The starting design was a 94-residue helical minibinder modelled against the protein component of bacterial ribonuclease P. None of the binders described here was made or tested, so all structures and binding effects are predictions.

Target sequence: MPGVERLKRRGEFLEVAGQGRKWAMPGLVLQALHRPDDGRAPRYGLTASRKVGGAVARNRARRRLRALAERWLPEAGQSGTDYVLIARAGTVTRPFDALEQDLRTALERVVAGRPARPSADRPRGGRREARS

Starting design: SEEEILKYAFAYAALEEFEKGENLEEILEKAAEKIGLSEEQKERFKKIFLSEEEEGKKVFEKVEKEYEGDDKAEILYYTFFPFEDEKDRFYDSQ

This is the structural model for those sequences.
Amino acid sequence: MPGVERLKRRGEFLEVAGQGRKWAMPGLVLQALHRPDDGRAPRYGLTASRKVGGAVARNRARRRLRALAERWLPEAGQSGTDYVLIARAGTVTRPFDALEQDLRTALERVVAGRPARPSADRPRGGRREARS
Amino acid sequence: SEEEILKYAFAYAALEEFEKGENLEEILEKAAEKIGLSEEQKERFKKIFLSEEEEGKKVFEKVEKEYEGDDKAEILYYTFFPFEDEKDRFYDSQ
């Protein structure tokens, strides 16, 4: 029984993408937008890169990520936060336990407030974010 | 599928036109003409991009600033077309 609310409107995906933070793992990209003063349970949306493959492959990838989101967002998601899980080339073929670890790592890293990185190889300077 | 290819091509063309103008509807019209969409396709694709116009413009701006090359069109594609079909959207919203 799914207990995690899904994003319902295209505008919500656009807001998370345009205003949120992201973290890339081998099996998925996670986007997160924290909305202060909103104490509701975390919500999520699913989307898929064309690099996953055709519609069948993208649907399978979405199902794998949905299972993980439903399992882990209640325990590891932050209240007031909208997430988008994005399937990528490896999502279909990566072992499920590795995808699980990818999501858990991304949830820890993205909610620590790390901003998007420039395309340069240099690490971002400064460690001004509070410890989580 | 051919439609998925056209959606990606539309996102790519819209990015190219975004660099040239500020009016999103004009940008999308030019993108549709550039890739030769039928009138039915043009209406469907433009509607998707215009339904949340202010949020969409912010995504275009962020993508243009923060990404390079084909990644830009890829990100626009999966951000604007997150649903496998429009029925998923209606089921979630109602």
């Amino acid at each position: 029984m799914p207990g995690v609310e899904r994003l319902k409107r295209r505008g919500e995906f656009l807001e998370v993408a345009g205003q949120g933070r992201k973290w890339a793992m081998p099996g998925l990209v996670l986007q997160a937008l924290h909305r202060p003063d909103d104490g509701r349970a975390p919500r999520y949306g699913l989307t898929a890169s064309r690099k996953v493959g055709g519609a069948v492959a993208r649907n399978r990838a979405r199902r794998r990520l949905r299972a993980l989101a439903e399992r882990w967002l209640p325990e590891a998601g932050q209240s007031g936060t909208d997430y988008v899980l994005i399937a990528r080339a490896g999502t279909v073929t990566r072992p499920f336990d590795a995808l699980e670890q990818d999501l858990r790592t991304a949830l820890e890293r993205v909610v620590a407030g790390r901003p998007a990185r420039p395309s340069a190889d240099r690490p971002r300077g400064g460690r001004r974010e509070a410890r989580s | 599928s051919e439609e998925e290819i056209l959606k990606y091509a539309f996102a790519y063309a819209a990015l190219e036109e975004f660099e040239k103008g500020e009016n999103l509807e004009e940008i999308l019209e030019k993108a549709a003409e550039k890739i030769g969409l039928s009138e039915e396709q043009k209406e469907r694709f433009k509607k998707i991009f215009l339904s949340e116009e202010e949020e969409g413009k912010k995504v275009f701006e962020k993508v243009e600033k923060e990404y390079e090359g084909d990644d830009k069109a890829e990100i626009l594609y999966y951000t604007f077309f997150p649903f496998e079909d429009e029925k998923d959207r209606f089921y979630d919203s109602q």

The binder sat on a positively charged face of the target, mainly through helices 4 and 5 and the adjoining loops. Binder V59, T79 and F80 gathered around target L14, while binder P82 and F83 covered target F13. Around this nonpolar patch, binder E4, E52, D71, E84 and E86 formed salt bridges with target R58, R9, K51, R62 and R10, respectively. Each variant was compared with the best design up to that point, termed the parent sequence.

## Variant E52Q

E52Q was predicted to be roughly binding-neutral. In a binder loop, E52 had formed a salt bridge with target R9 and rested against G11 and L14. Glutamine, similar in size but uncharged, kept the packing and lost the bridge, while binder K58 gained contact with target Q19. The charge pair appeared dispensable, and the parent sequence was retained.

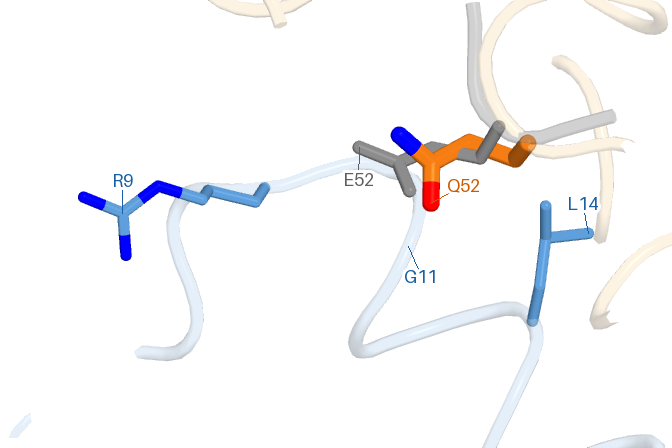
E52Q beside target R9, G11 and L14, with the old side chain in gray, the new one in orange and target residues in blue. Throughout, dashed lines are the polar contacts of just the one model drawn; the text counts only contacts that most of the models share.

## Variant E74H

For E74H, the prediction was greatly reduced binding. On binder helix 5, E74 had lain against target S49 and hydrogen-bonded to both S49 and the backbone of R50. The histidine variant had no reliable pose, possibly because this basic part of the target favors a negatively charged hydrogen-bond acceptor.

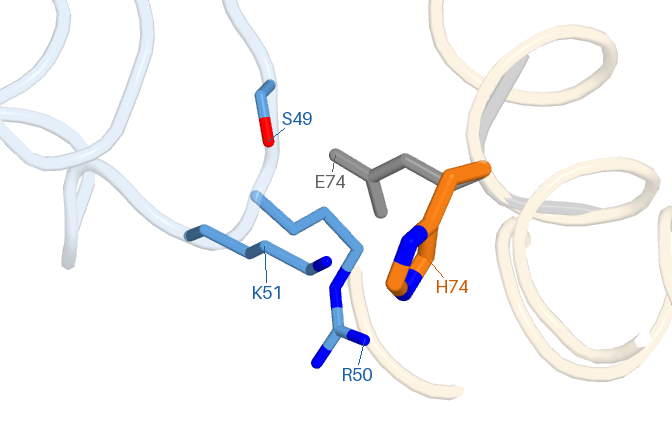
E74H laid onto the parent pose, with target S49, R50 and K51.

## Variant I48E

I48E appeared to impair modelled binding severely. I48, on binder helix 3, had packed against target R10. Although glutamate could in principle pair with that arginine, the variant could not be placed with confidence, suggesting that the fit of isoleucine mattered more than a complementary charge.

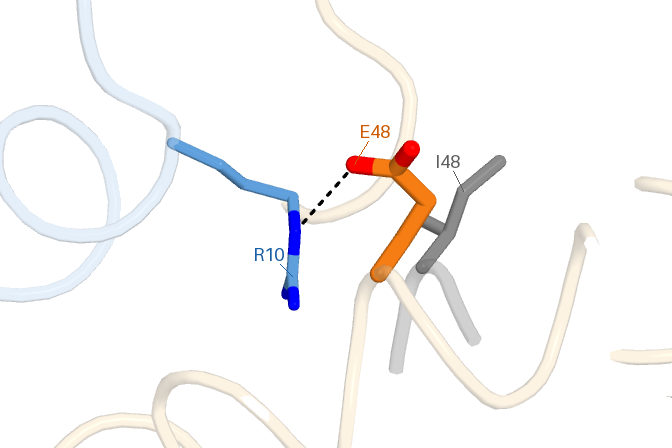
I48E beside target R10.

## Variant E66M

The E66M change seemed to hurt predicted binding badly. E66, on binder helix 4, had made no consistent contact with the target, and the methionine variant yielded no dependable complex. The contacts did not explain this loss.

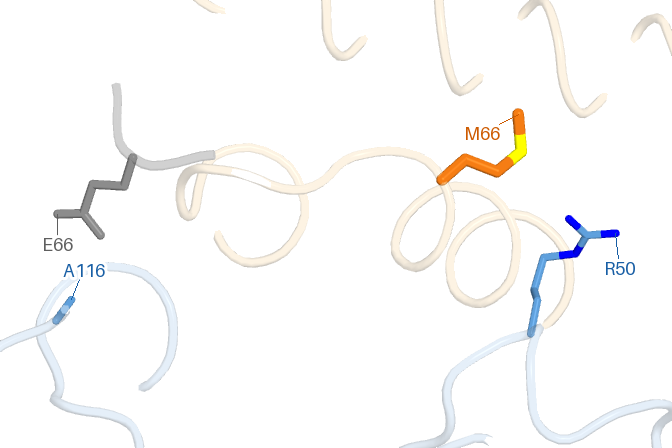
E66M superimposed on the parent pose, with target R50 and A116.

## Variant E84K

E84K was a large loss for predicted binding. Binder loop residue E84 had lain against target R62 and formed a salt bridge with it. Lysine left the pose uncertain, plausibly because reversing the charge turned attraction into repulsion.

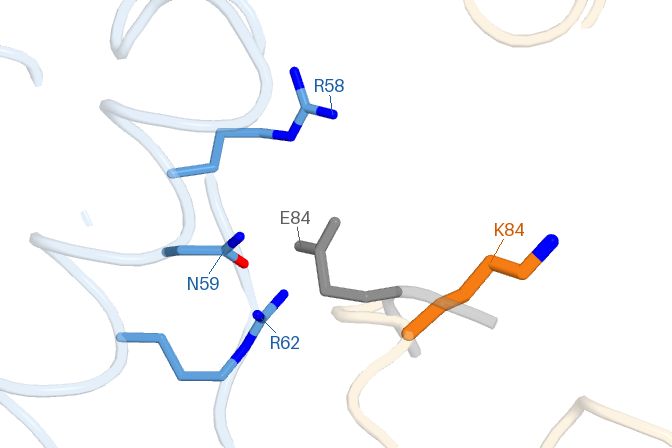
E84K with target R58, N59 and R62.

## Variant K58R

For K58R, the prediction was essentially unchanged binding. At this position on binder helix 4, lysine and arginine both only grazed target Q19. Exchanging one long, positive side chain for another probably mattered little at so marginal a contact, and the mutation was not kept.

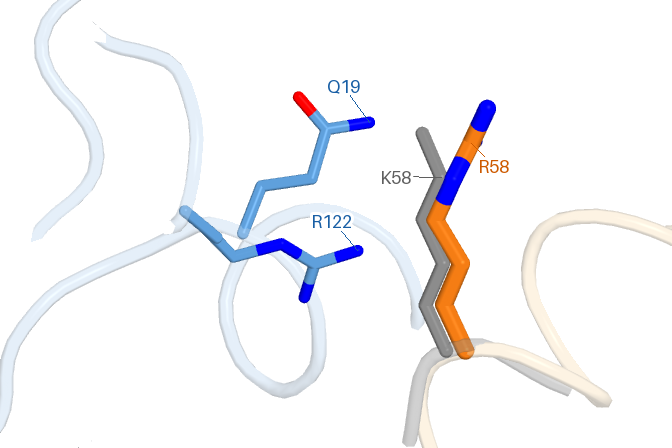
K58R with target Q19 and R122, the parent binder laid onto the variant's pose.

## Variant E74N

E74N appeared to weaken computed binding sharply. No trustworthy pose remained to support the hydrogen bonds that binder E74 had made to target S49 and the R50 backbone. Asparagine can form hydrogen bonds but, like histidine, lacks a negative charge, which pointed to a need for the carboxylate.

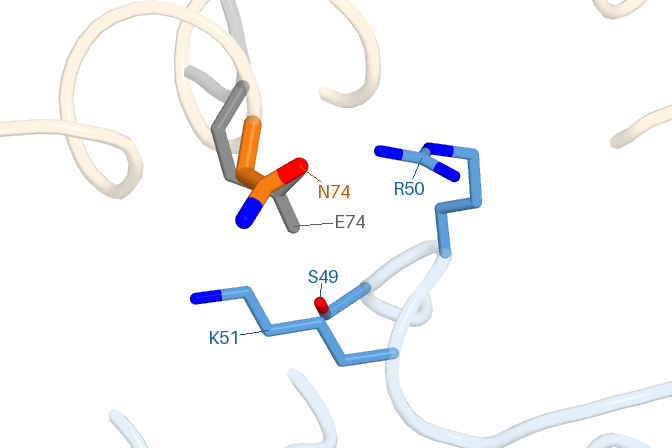
E74N with target S49, R50 and K51.

## Variant F80E

The F80E change seemed to do great harm to predicted binding. F80, on binder helix 5, had packed against target L14 and hydrogen-bonded through its own backbone to target R10. The variant had no well-defined placement, consistent with the cost of putting a charge against a hydrophobic surface.

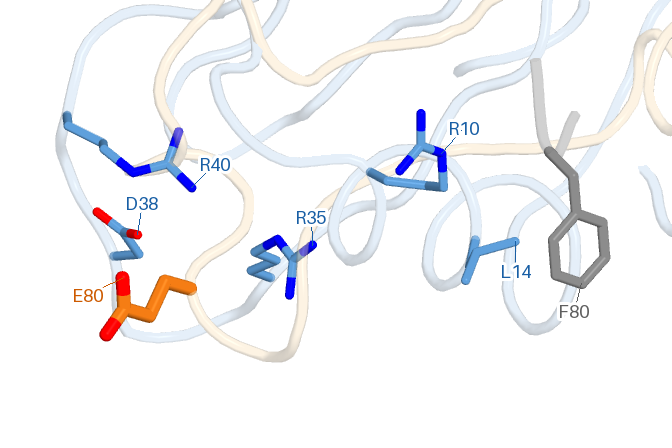
F80E laid onto the parent pose, with target residues including R10 and L14.

## Variant F80H

F80H was a major loss for modelled binding. Histidine kept an aromatic ring at binder position 80, yet the complex was again unresolved. Its smaller, more polar ring was probably a poor substitute for phenylalanine against target L14.

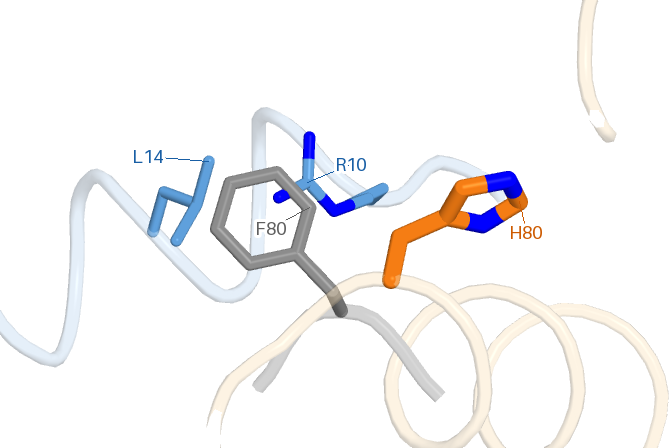
F80H with target R10 and L14.

## Variant K62I

For K62I, the prediction was much weaker binding. From binder helix 4, K62 had reached across target G18 to hydrogen-bond with the backbone of A17 and G20, at the end of a target helix. Isoleucine has no side-chain donor for such carbonyl groups, which may explain why no reliable pose emerged.

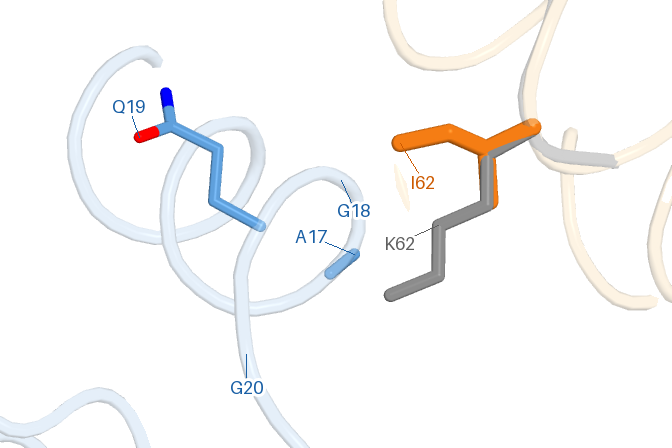
K62I superimposed on the parent pose, with target A17, G18, Q19 and G20.

## Variant E74D

E74D appeared to improve predicted binding and was carried into the parent sequence. Binder D74 made the same contacts as the glutamate, touching target S49 and hydrogen-bonding to it and to the R50 backbone. The contacts alone therefore did not explain the gain. One possibility was that the shorter side chain presented the same charge with less flexibility to give up on binding.

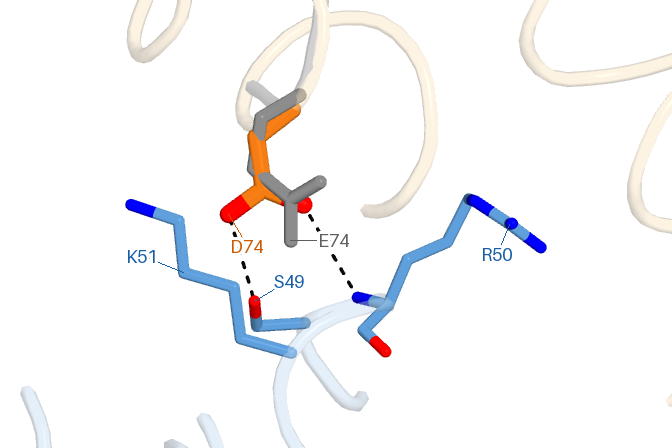
E74D with target S49, R50 and K51.

## Variant I5E

The I5E change seemed to help modelled binding and joined E74D in the parent sequence. I5, on binder helix 1, had only brushed target R50, whereas glutamate formed a salt bridge with it. The benefit most likely came from turning a marginal nonpolar contact into a charge pair.

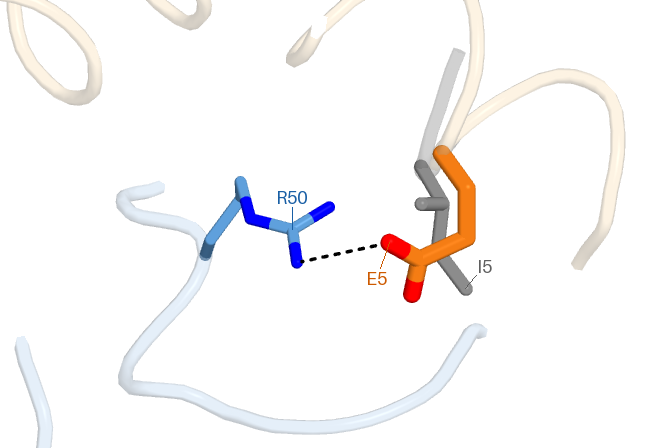
I5E beside target R50.

## Variant I48M

I48M was a large loss for computed binding. Methionine still lay against target R10, and binder K58 gained contact with target Q19, so the contacts offered no explanation. A flexible, unbranched side chain may have supported this part of binder helix 3 less well than isoleucine.

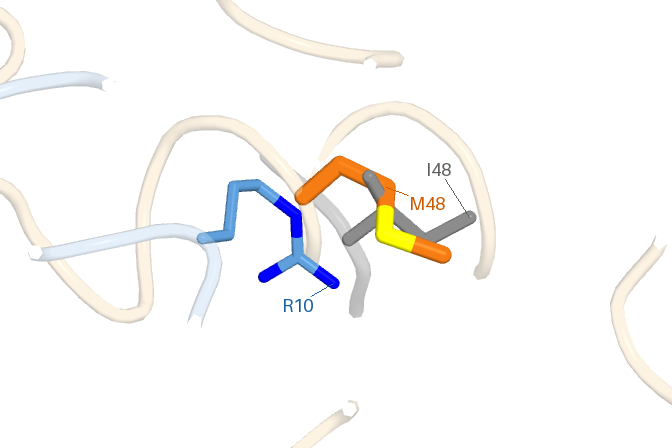
I48M beside target R10.

## Variant F83S

For F83S, the prediction was a steep drop in binding. In the parent sequence, binder loop residue F83 had nestled against target K8, R10 and F13. The serine variant could not be positioned reliably, presumably because a small polar group could not replace the ring's broad contact with F13 and the two long basic side chains.

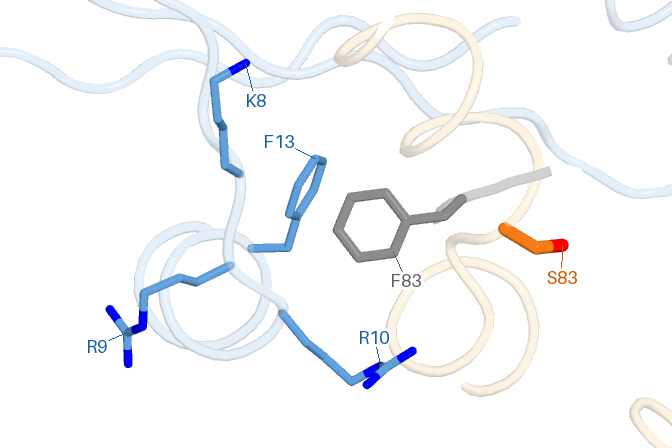
F83S laid onto the parent pose, with target K8, R9, R10 and F13.

## Variant I48Q

I48Q appeared to impair predicted binding greatly. Glutamine kept the packing against target R10 and added a hydrogen bond to it, while binder T79 and P82 gained contacts with target A17 and R10, respectively. These additions left the loss unexplained and showed that more contacts need not mean a better design.

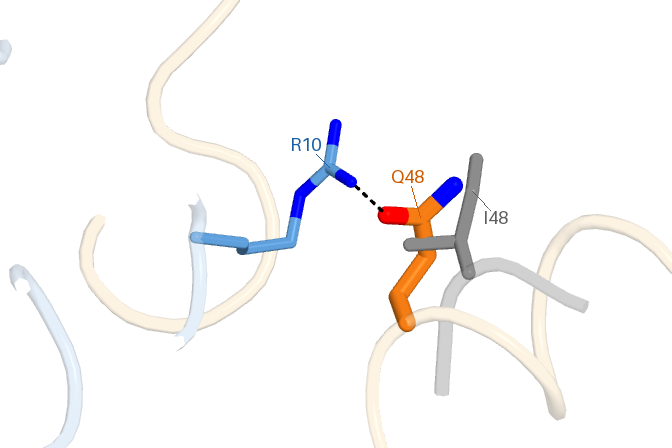
I48Q beside target R10.

## Variant I48L

The I48L change seemed to hurt modelled binding severely. Leucine touched target R10 as isoleucine had, so no lost contact accounted for the result. Because the two residues are hydrophobic isomers, this and the earlier substitutions suggested that binder position 48 depended on the β-branched shape of isoleucine.

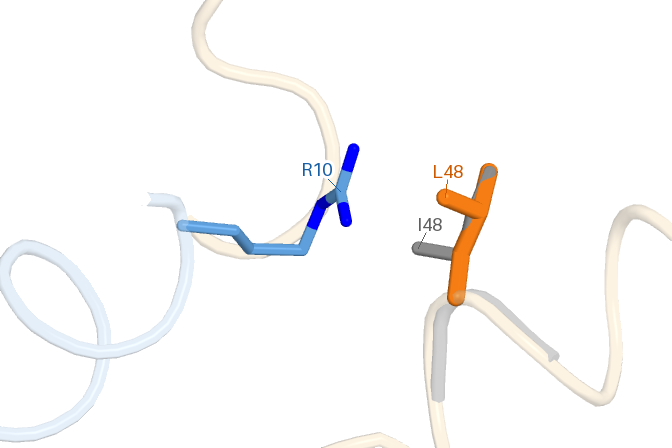
I48L beside target R10, the parent binder laid onto the variant's pose.

## Variant Y78A

Y78A was a gain for predicted binding and was added to the parent sequence. On binder helix 5, alanine kept the backbone hydrogen bond to target T47 but gave up the tyrosine's packing against T47, A48, S49 and I86.

Elsewhere, binder Y77 gained contact with target S49 and a hydrogen bond to target R58, and the backbone of binder E66 hydrogen-bonded to target K22. The salt bridge from binder E4 to target R58 was lost, as was the hydrogen bond from binder K62 to the target A17 backbone. Removing the bulky ring may have let the binder settle into a more favorable position.

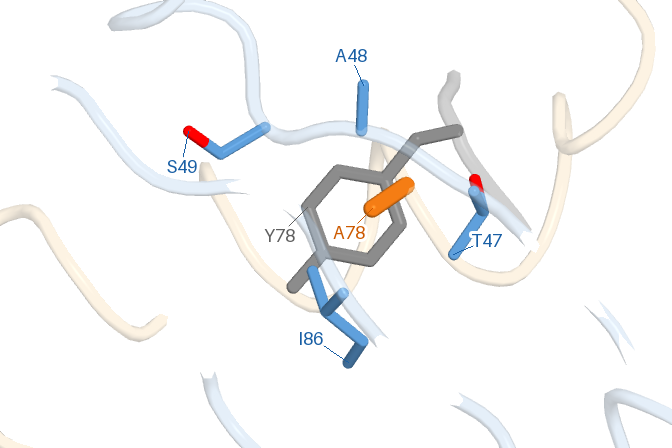
Y78A with target T47, A48, S49 and I86.

## Variant E55Q

For E55Q, the prediction was little or no effect on binding. E55, on binder helix 4, had packed against target L14 and E15, close to the like charge of E15. Glutamine removed that repulsion, stayed against E15 and hydrogen-bonded to target Q19, but lost contact with L14. These effects may have cancelled, and the mutation was not kept.

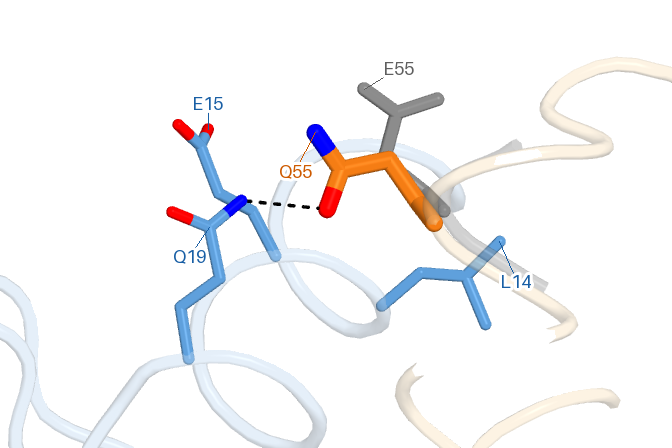
E55Q with target L14, E15 and Q19.

## Best design and target preferences

The best design combined I5E, E74D and Y78A. It ranked far above the starting design in predicted binding, and its interface was modelled with confidence.

Final sequence: SEEEELKYAFAYAALEEFEKGENLEEILEKAAEKIGLSEEQKERFKKIFLSEEEEGKKVFEKVEKEYEGDDKADILYATFFPFEDEKDRFYDSQ

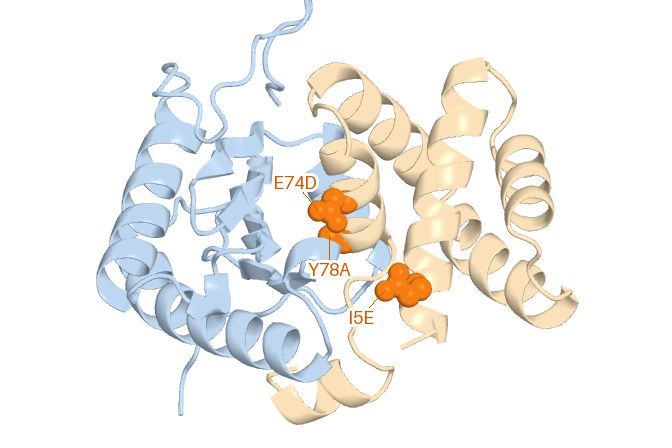
The whole final complex, with the target in pale blue, the binder in pale orange and the side chains changed by I5E, E74D and Y78A as orange spheres.

The predictions favored a hydrophobic center over target R10, F13 and L14, with phenylalanine at binder positions 80 and 83 and isoleucine at 48. Around it, they favored acidic side chains facing the target's basic residues: in the final model, binder E5 paired with target R50, D74 with K51, and E84 with R58 and R62. Aspartate was preferred to glutamate at binder position 74, alanine to tyrosine at 78, and lysine, which could hydrogen-bond to the target backbone, to isoleucine at 62. Binder positions 52, 55 and 58 tolerated conservative changes without benefit.

The predictions disfavored polar replacements for binder F80 or F83, removal of the negative charge at 74, charge reversal at 84 and, for unclear reasons, methionine at 66. They also disfavored every replacement tried for binder I48, even those that preserved its contact with the target.